# Reading a nanobody interface on a DUF4255 protein

How can a binder cover exposed hydrophobic side chains while also satisfying the charged groups around them? That is the problem posed by this site on a bacterial DUF4255 domain-containing protein, where strands and loops mix aliphatic, aromatic, acidic and basic residues.

Target sequence: MTPLDLLEALKAYCEEITKDMRLLVRVQKNSTQAAERPPAVFVGNLPDKESEKKAAPYILLKLLTGKDDNEESICRVRIICVTFSEDKQENYIQCLNLLTRIKTKLLEDVVVDSRFSCQKPIEFIVYDDDLEVYQIGEIMTIWEMQQVERDVRKYLT

Starting nanobody: QVQLQESGGGLVQAGGSLRLSCKASGITLDDYFLTWYRQAPGKERELVALIDPFGHIYTVDSVKGRFTISRDNVQNTVYLEMNNLKPEDTAVYYCNARNLLDPAYYWGQGTQVTVSS

Backbone model:
């Protein structure tokens, strides 16, 4: 199991748990794009800066740290959420709702992709940035990685 | 050390133009939310224009069509092109950079723009 395996599993998980969410999207005048959609989910870094399909709302999954020793294998992952609205109060609520959805589902499910266990605490913050139309927040998560010895309980012993 | 340095302010007649520059050192601006704010005497600081990491631009209604934000990642610089300046545009202009992966904000020291009638 690699940290990249975790991040890709989290991408799929976040896409599934947010697929019914309708978050505001900046649309150009005369655009045929919907004014609302689920958040896009990205792993690692933001994609090509010129792609409007990658704009807010989105979730960015970033590995913060990884540790692999005799006792445990853990990763710390930042789940960064960015939402858009020209109404600051609405945008705050959108971002809080997105963060809360992810946090609540992680607390309920605990295990992602049958391999990765989300540890407590699960902490989040809504940033007090003055970006007018963008609201940023994040969830700090800690993941127990499936060790070879943990898989042995199911496959080798 | 991270620094943002504004330049290009000054005194201009109403209807004139200025181009503000904000050069970054110690960071690269690739994945930053870049903003211009302004603060007139006795008023709160207000956002004027923003460019997000994907190149999407937001400009407040009071300057829409007159001010244009842009960035040059090669020169590591963000610009504010100000046209058809009015006396109410008189303020200290600040650039700001915010990255999703770094909780810190970076602010410039400001540049004065004065528009005479």
């Amino acid at each position: 199991m690699t940290p990249l395996d975790l991040l890709e599993a989290l991408k799929a998980y976040c896409e599934e748990i947010t697929k019914d969410m309708r978050l505001l999207v900046r649309v150009q005048k005369n655009s045929t794009q919907a004014a609302e959609r689920p958040p896009a989910v990205f792993v690692g870094n933001l994609p090509d800066k010129e792609s409007e399909k990658k704009a807010a709302p989105y979730i960015l999954l970033k590995l913060l740290t990884g540790k692999d020793d005799n006792e445990e294998s853990i990763c710390r992952v930042r789940i960064i959420c960015v939402t858009f609205s020209e109404d600051k109060q609405e945008n705050y609520i959108q971002c809080l709702n997105l963060l809360t959805r992810i946090k609540t589902k992680l607390l309920e499910d605990v295990v992602v992709d049958s391999r990765f266990s989300c540890q407590k605490p699960i902490e989040f913050i809504v940033y007090d940035d003055d970006l007018e139309v963008y609201q940023i927040g994040e969830i700090m998560t800690i993941w127990e990685m499936q060790q070879v010895e943990r898989d042995v309980r199911k496959y080798l012993t | 050390q991270v620094q943002l340095q504004e330049s290009g302010g000054g005194l201009v007649q109403a209807g004139g133009s200025l181009r503000l520059s904000c050069k970054a050192s110690g960071i690269t601006l690739d994945d930053y939310f870049l903003t211009w704010y302004r603060q007139a005497p006795g008023k709160e600081r207000e956002l004027v224009a923003l460019i997000d990491p994907f190149g999407h631009i937001y400009t407040v209604d009071s300057v829409k069509g007159r001010f244009t934000i842009s960035r040059d990642n090669v020169q590591n610089t963000v610009y504010l092109e100000m046209n058809n300046l009015k006396p109410e545009d008189t303020a200290v202009y600040y650039c700001n950079a915010r990255n999703l992966l770094d909780p810190a904000y970076y602010w410039g020291q400001g540049t004065q723009v004065t528009v005479s009638s």

Every structure here, like every gain, loss or tie, is computed rather than measured. Each variant is made from and compared with the reference, the best design so far. Residues are numbered sequentially along each chain, not by an antibody scheme.

## D31Y

Binder Asp31, in CDR1, only grazes target Leu46 and Lys49. What does a larger, aromatic tyrosine do here?

Result: Predicted binding is greatly reduced. The variant has no reliable placement on the target, and the slight original contacts do not explain why.

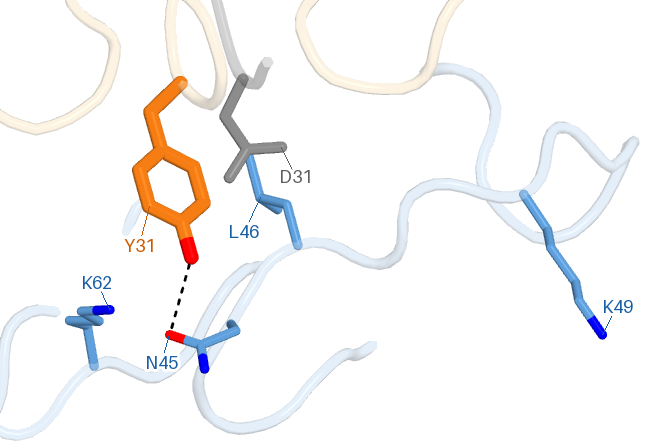
D31Y near target Asn45, Leu46, Lys49 and Lys62, with the old side chain gray, the new one orange and target residues blue. In every panel, a dashed line is a polar contact in that particular model; the description keeps to bonds found in a majority of the models.

## D102G

In CDR3, binder Asp102 brushes target Arg78. How does glycine fare in its place?

Result: Computed binding goes down, and the binding mode becomes uncertain. Glycine may loosen the loop or remove a useful attraction to the arginine.

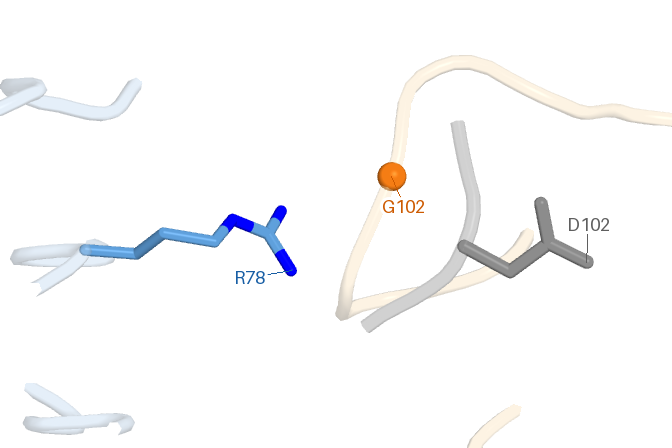
D102G beside target Arg78.

## L100M

Binder Leu100, in CDR3, nestles against target Tyr58, Leu60, Ile80, Val82 and Ile136, while its backbone hydrogen-bonds to target Arg78. What happens with methionine?

Result: The variant scores far below the reference, with no dependable pose. A longer, more flexible chain may suit this hydrophobic patch less than a compact, branched one.

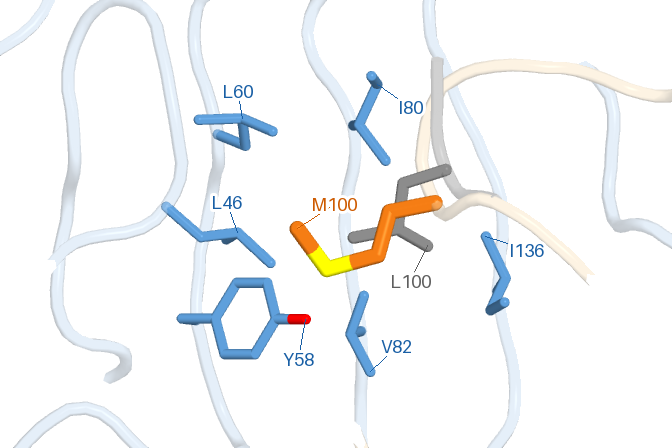
L100M overlaid on the earlier pose, among target Tyr58, Leu60, Ile80 and Val82.

## L100V

What if the same binder leucine, on the same hydrophobic strands, shrinks to valine?

Result: Predicted binding is essentially unchanged, and the reference keeps leucine. Val100 touches target Leu46 instead, which may offset the contacts it gives up.

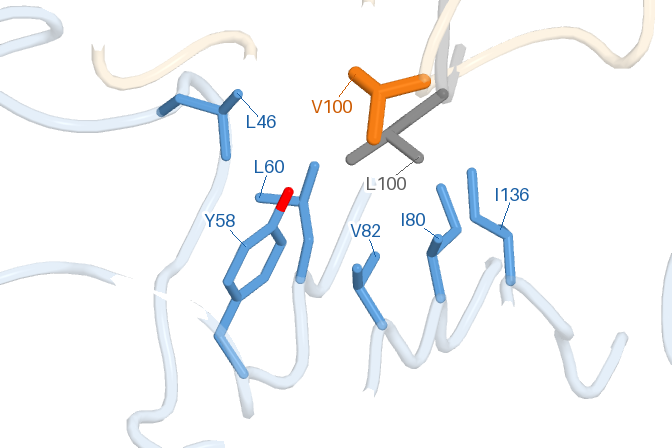
L100V among target Leu46, Tyr58, Leu60 and Val82.

## P53A

Binder Pro53, in CDR2, rests on target Leu46. What follows a swap to alanine?

Result: By the model, this variant is much less likely to bind. Its position is unresolved, but proline's rigid ring plausibly holds CDR2 in shape.

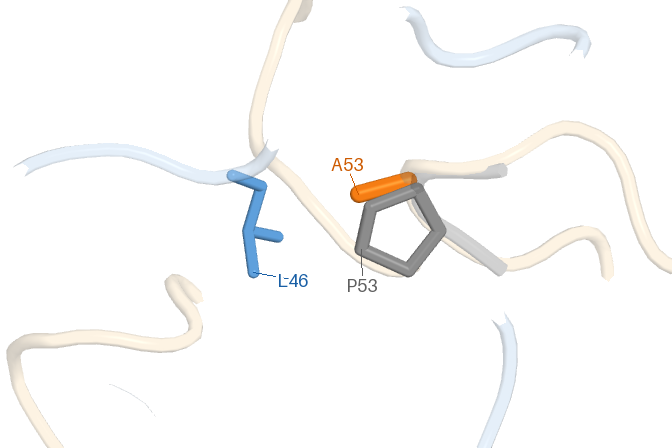
P53A superimposed on the earlier pose, beside target Leu46.

## F54H and R98V

Binder Phe54, in CDR2, contacts target Leu46, Pro47, Lys49, Lys54, Ala55 and Tyr58. Binder Arg98, in CDR3, forms a salt bridge with target Asp129. What do histidine and valine, respectively, bring?

Result: Together they are predicted to impair binding severely, and no clear complex emerges. A more polar ring, a missing charge or both could be responsible.

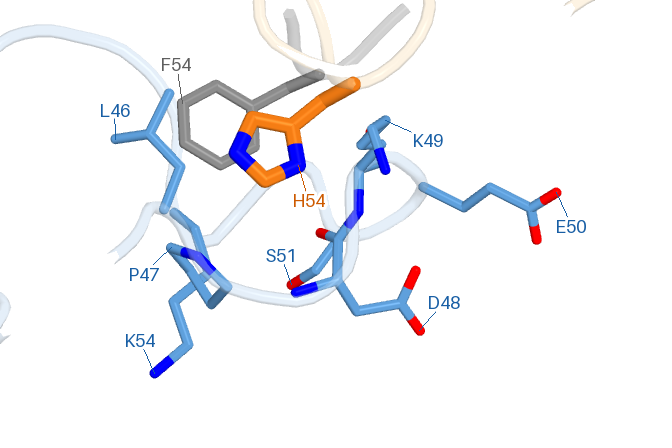
F54H laid onto the earlier pose, near target Leu46, Pro47, Lys49 and Lys54.

## L100I and Y105R

Binder Leu100 lies on the hydrophobic strands, and binder Tyr105, also in CDR3, hydrogen-bonds to target Asp129. How do isoleucine at 100 and arginine at 105 compare?

Result: The pair scores above the reference, and both swaps are carried forward. Ile100 meets target Leu46, Tyr58 and Val82, while Arg105 forms a salt bridge with target Asp129. Binder Arg98 and Pro103 gain contacts with target Ile136 and Tyr127, respectively, and binder Phe54 loses target Pro47. Charge pairing with the acidic loop may help, but this variant cannot separate the swaps.

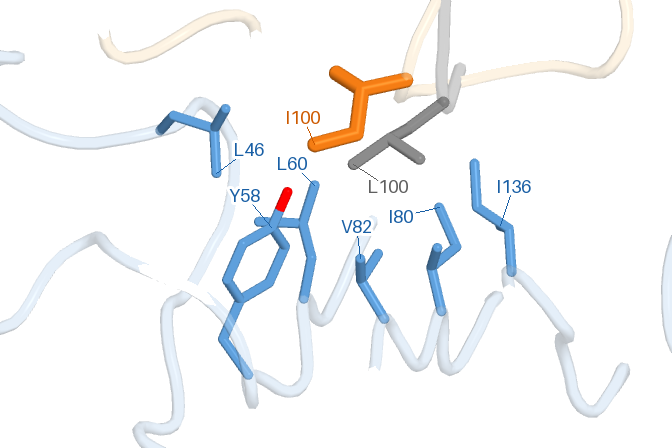
L100I among target Leu46, Tyr58, Leu60 and Val82.

## F54W

Binder Phe54 now sits against target Leu46, Lys54 and Tyr58. What is the effect of tryptophan's larger ring system?

Result: Computed binding goes down sharply. Trp54 keeps those partners and adds target Lys49 and Ala55, while binder His56 loses its contact with that alanine. The extra bulk may crowd CDR2, so touching more need not mean fitting better.

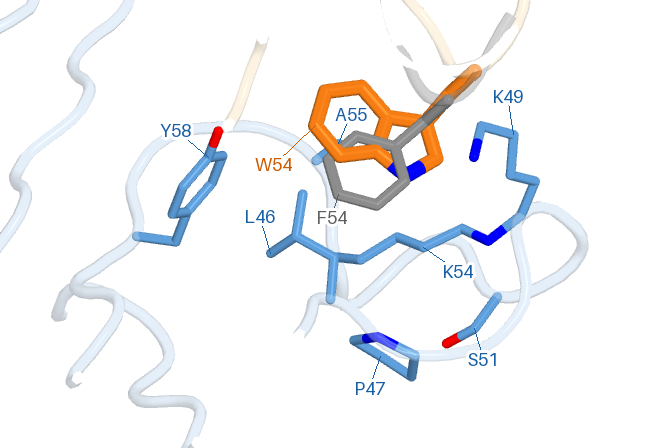
F54W with target Leu46, Lys49, Lys54, Ala55 and Tyr58.

## D31Y with Ile100 and Arg105

In the current reference, binder Asp31 only skims target Leu46. How does tyrosine fare in this setting?

Result: Predicted binding is improved, and Tyr31 joins the reference. It lies against target Asn45 and Leu46, and binder Ile100 takes over from Leu101 in contacting target Leu60. Since this swap fares badly in the starting design, its added packing probably pays off only with the altered CDR3.

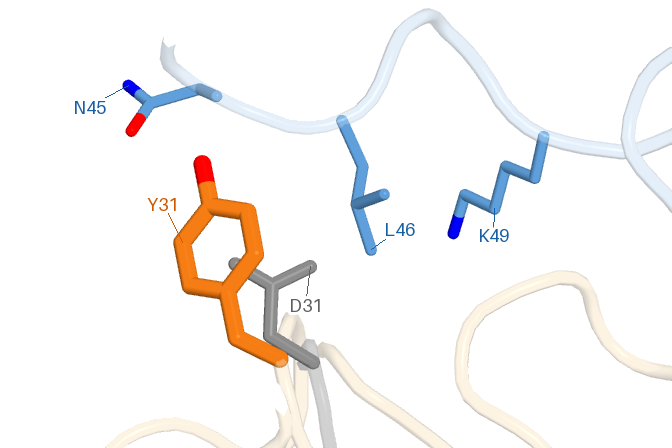
D31Y near target Asn45, Leu46 and Lys49.

## L50F

Binder Leu50, in CDR2, leans on target Tyr134. What comes of placing phenylalanine there?

Result: The variant falls far below the reference and cannot be placed with confidence. The ring may be too bulky for the space.

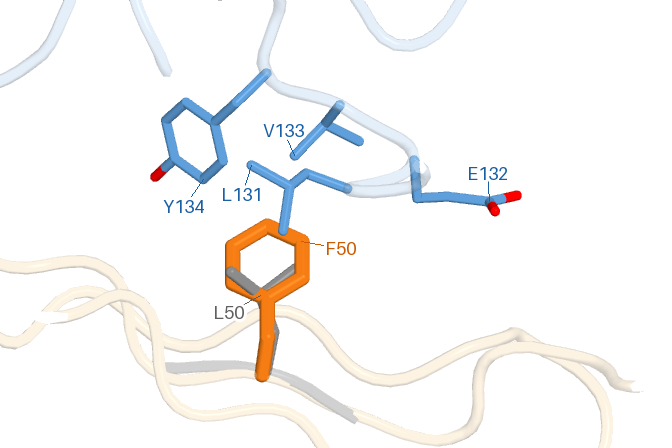
L50F overlaid on the earlier pose, by target Leu131, Glu132, Val133 and Tyr134.

## I100L

Binder Ile100 touches target Leu46, Tyr58, Leu60 and Val82. What does a return to leucine do?

Result: Computed binding goes up, making this the new reference. Leu100 contacts just target Tyr58 and Leu60, so the gain may reflect shape rather than coverage. This design differs from the first D31Y variant only by Y105R, suggesting that Arg105 matters when Tyr31 is present.

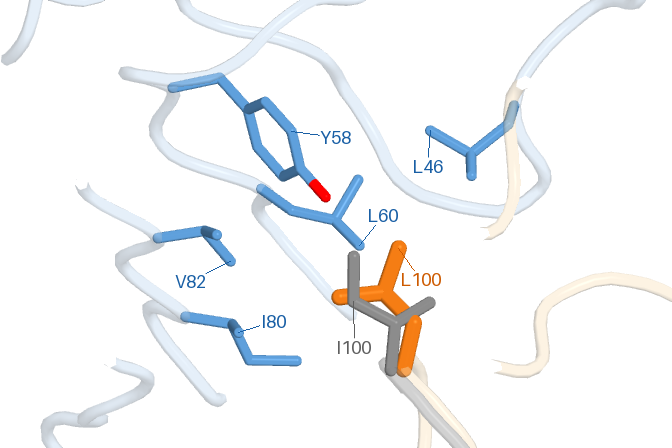
I100L among target Leu46, Tyr58, Leu60 and Val82.

## L50Y

Binder Leu50 now touches both Leu131 and Tyr134 of the target. How does tyrosine compare?

Result: The swap is predicted to impair binding greatly, leaving the pose in doubt. As with phenylalanine, there is probably too little room for a ring.

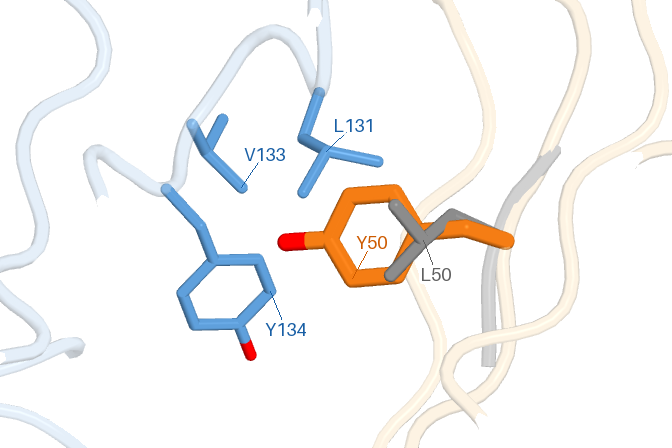
L50Y superimposed on the earlier pose, by target Leu131, Val133 and Tyr134.

## Y58R and D102L

The binder's own Tyr58, in CDR2, lies across target Glu132 and Val133, and binder Asp102 now makes a salt bridge with target Arg78. What if they become arginine and leucine?

Result: The model finds binding far less likely and gives no trustworthy arrangement. Losing the aromatic packing, the salt bridge or both could account for it.

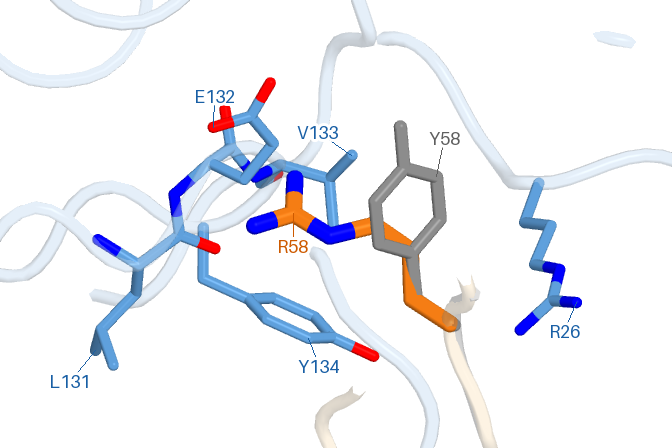
Y58R laid onto the earlier pose, near target Arg26, Glu132 and Val133.

## H56K

In CDR2, binder His56 abuts target Ala55. What does lysine change?

Result: Predicted binding is strongly reduced. Lys56 still touches the alanine, and binder Phe54 gains target Phe42, so the contacts do not explain the drop. A positive charge may be unwelcome near target Arg26 and Lys54.

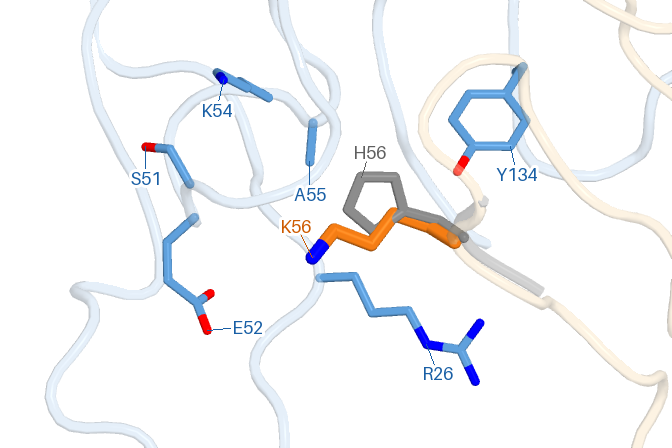
H56K with target Arg26, Glu52, Lys54 and Ala55.

## I57D

Binder Ile57, in CDR2, hydrogen-bonds through its backbone to target Arg26. How does aspartate fare near that arginine?

Result: It scores below the reference. The backbone bond persists and no salt bridge appears, so the cost may lie in losing isoleucine's preference for an extended backbone.

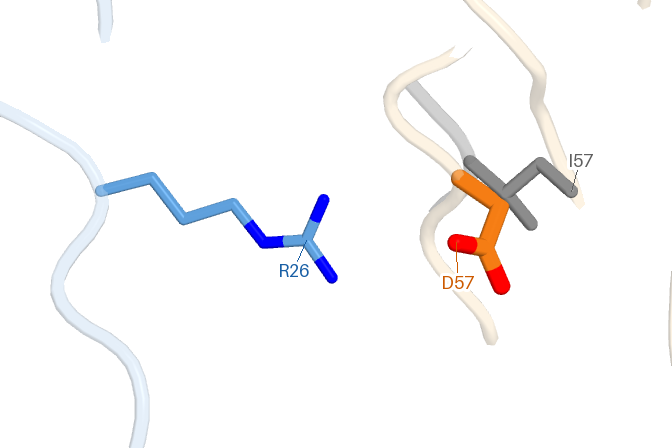
I57D beside target Arg26.

## D52G

Binder Asp52, in CDR2, presses against target Tyr134 and hydrogen-bonds to it. What happens with glycine?

Result: Computed binding goes down steeply, with no well-defined complex. Removing the side chain probably costs both interactions and may slacken the loop.

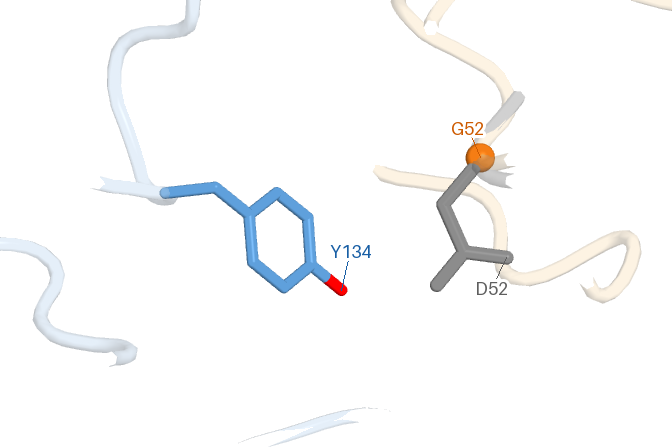
D52G beside target Tyr134.

## The final design

The best design is the I100L variant, which differs from the start by D31Y and Y105R. It scores far above the starting nanobody, and its interface is predicted with confidence.

Final sequence: QVQLQESGGGLVQAGGSLRLSCKASGITLDYYFLTWYRQAPGKERELVALIDPFGHIYTVDSVKGRFTISRDNVQNTVYLEMNNLKPEDTAVYYCNARNLLDPARYWGQGTQVTVSS

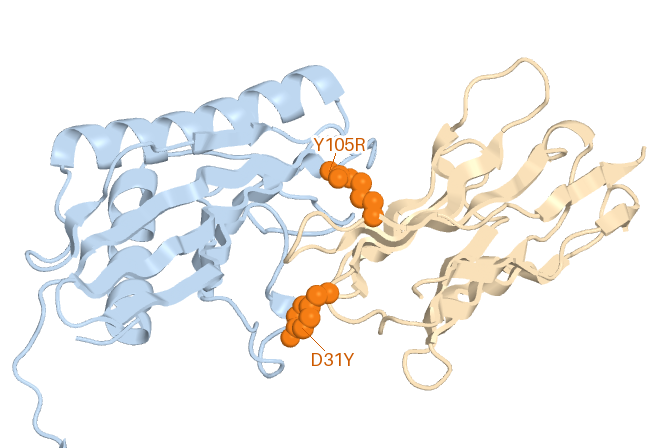
The final complex, with the target pale blue, the binder pale orange and the D31Y and Y105R side chains as orange spheres.

## What this target wants

In CDR3, the predictions favor a branched hydrophobic residue flanked by complementary charges. Binder Leu100 covers target Tyr58 and Leu60, binder Arg98 and Arg105 pair with target Asp129, and binder Asp102 pairs with target Arg78. In CDR1, tyrosine at 31 is favored against target Leu46, but only in designs that also carry Arg105.

CDR2 is favored as it starts: leucine at 50 and a hydrogen-bonding aspartate at 52 against target Tyr134, proline at 53, and phenylalanine at 54 against target Leu46. Binder Phe33, Tyr37, Leu47 and Tyr58 also line the target's acidic loop, though none is tested alone.

The predictions argue against aromatic rings at binder position 50, glycine at 52 or 102, alanine at 53, tryptophan at 54, lysine at 56, aspartate at 57 and methionine at 100.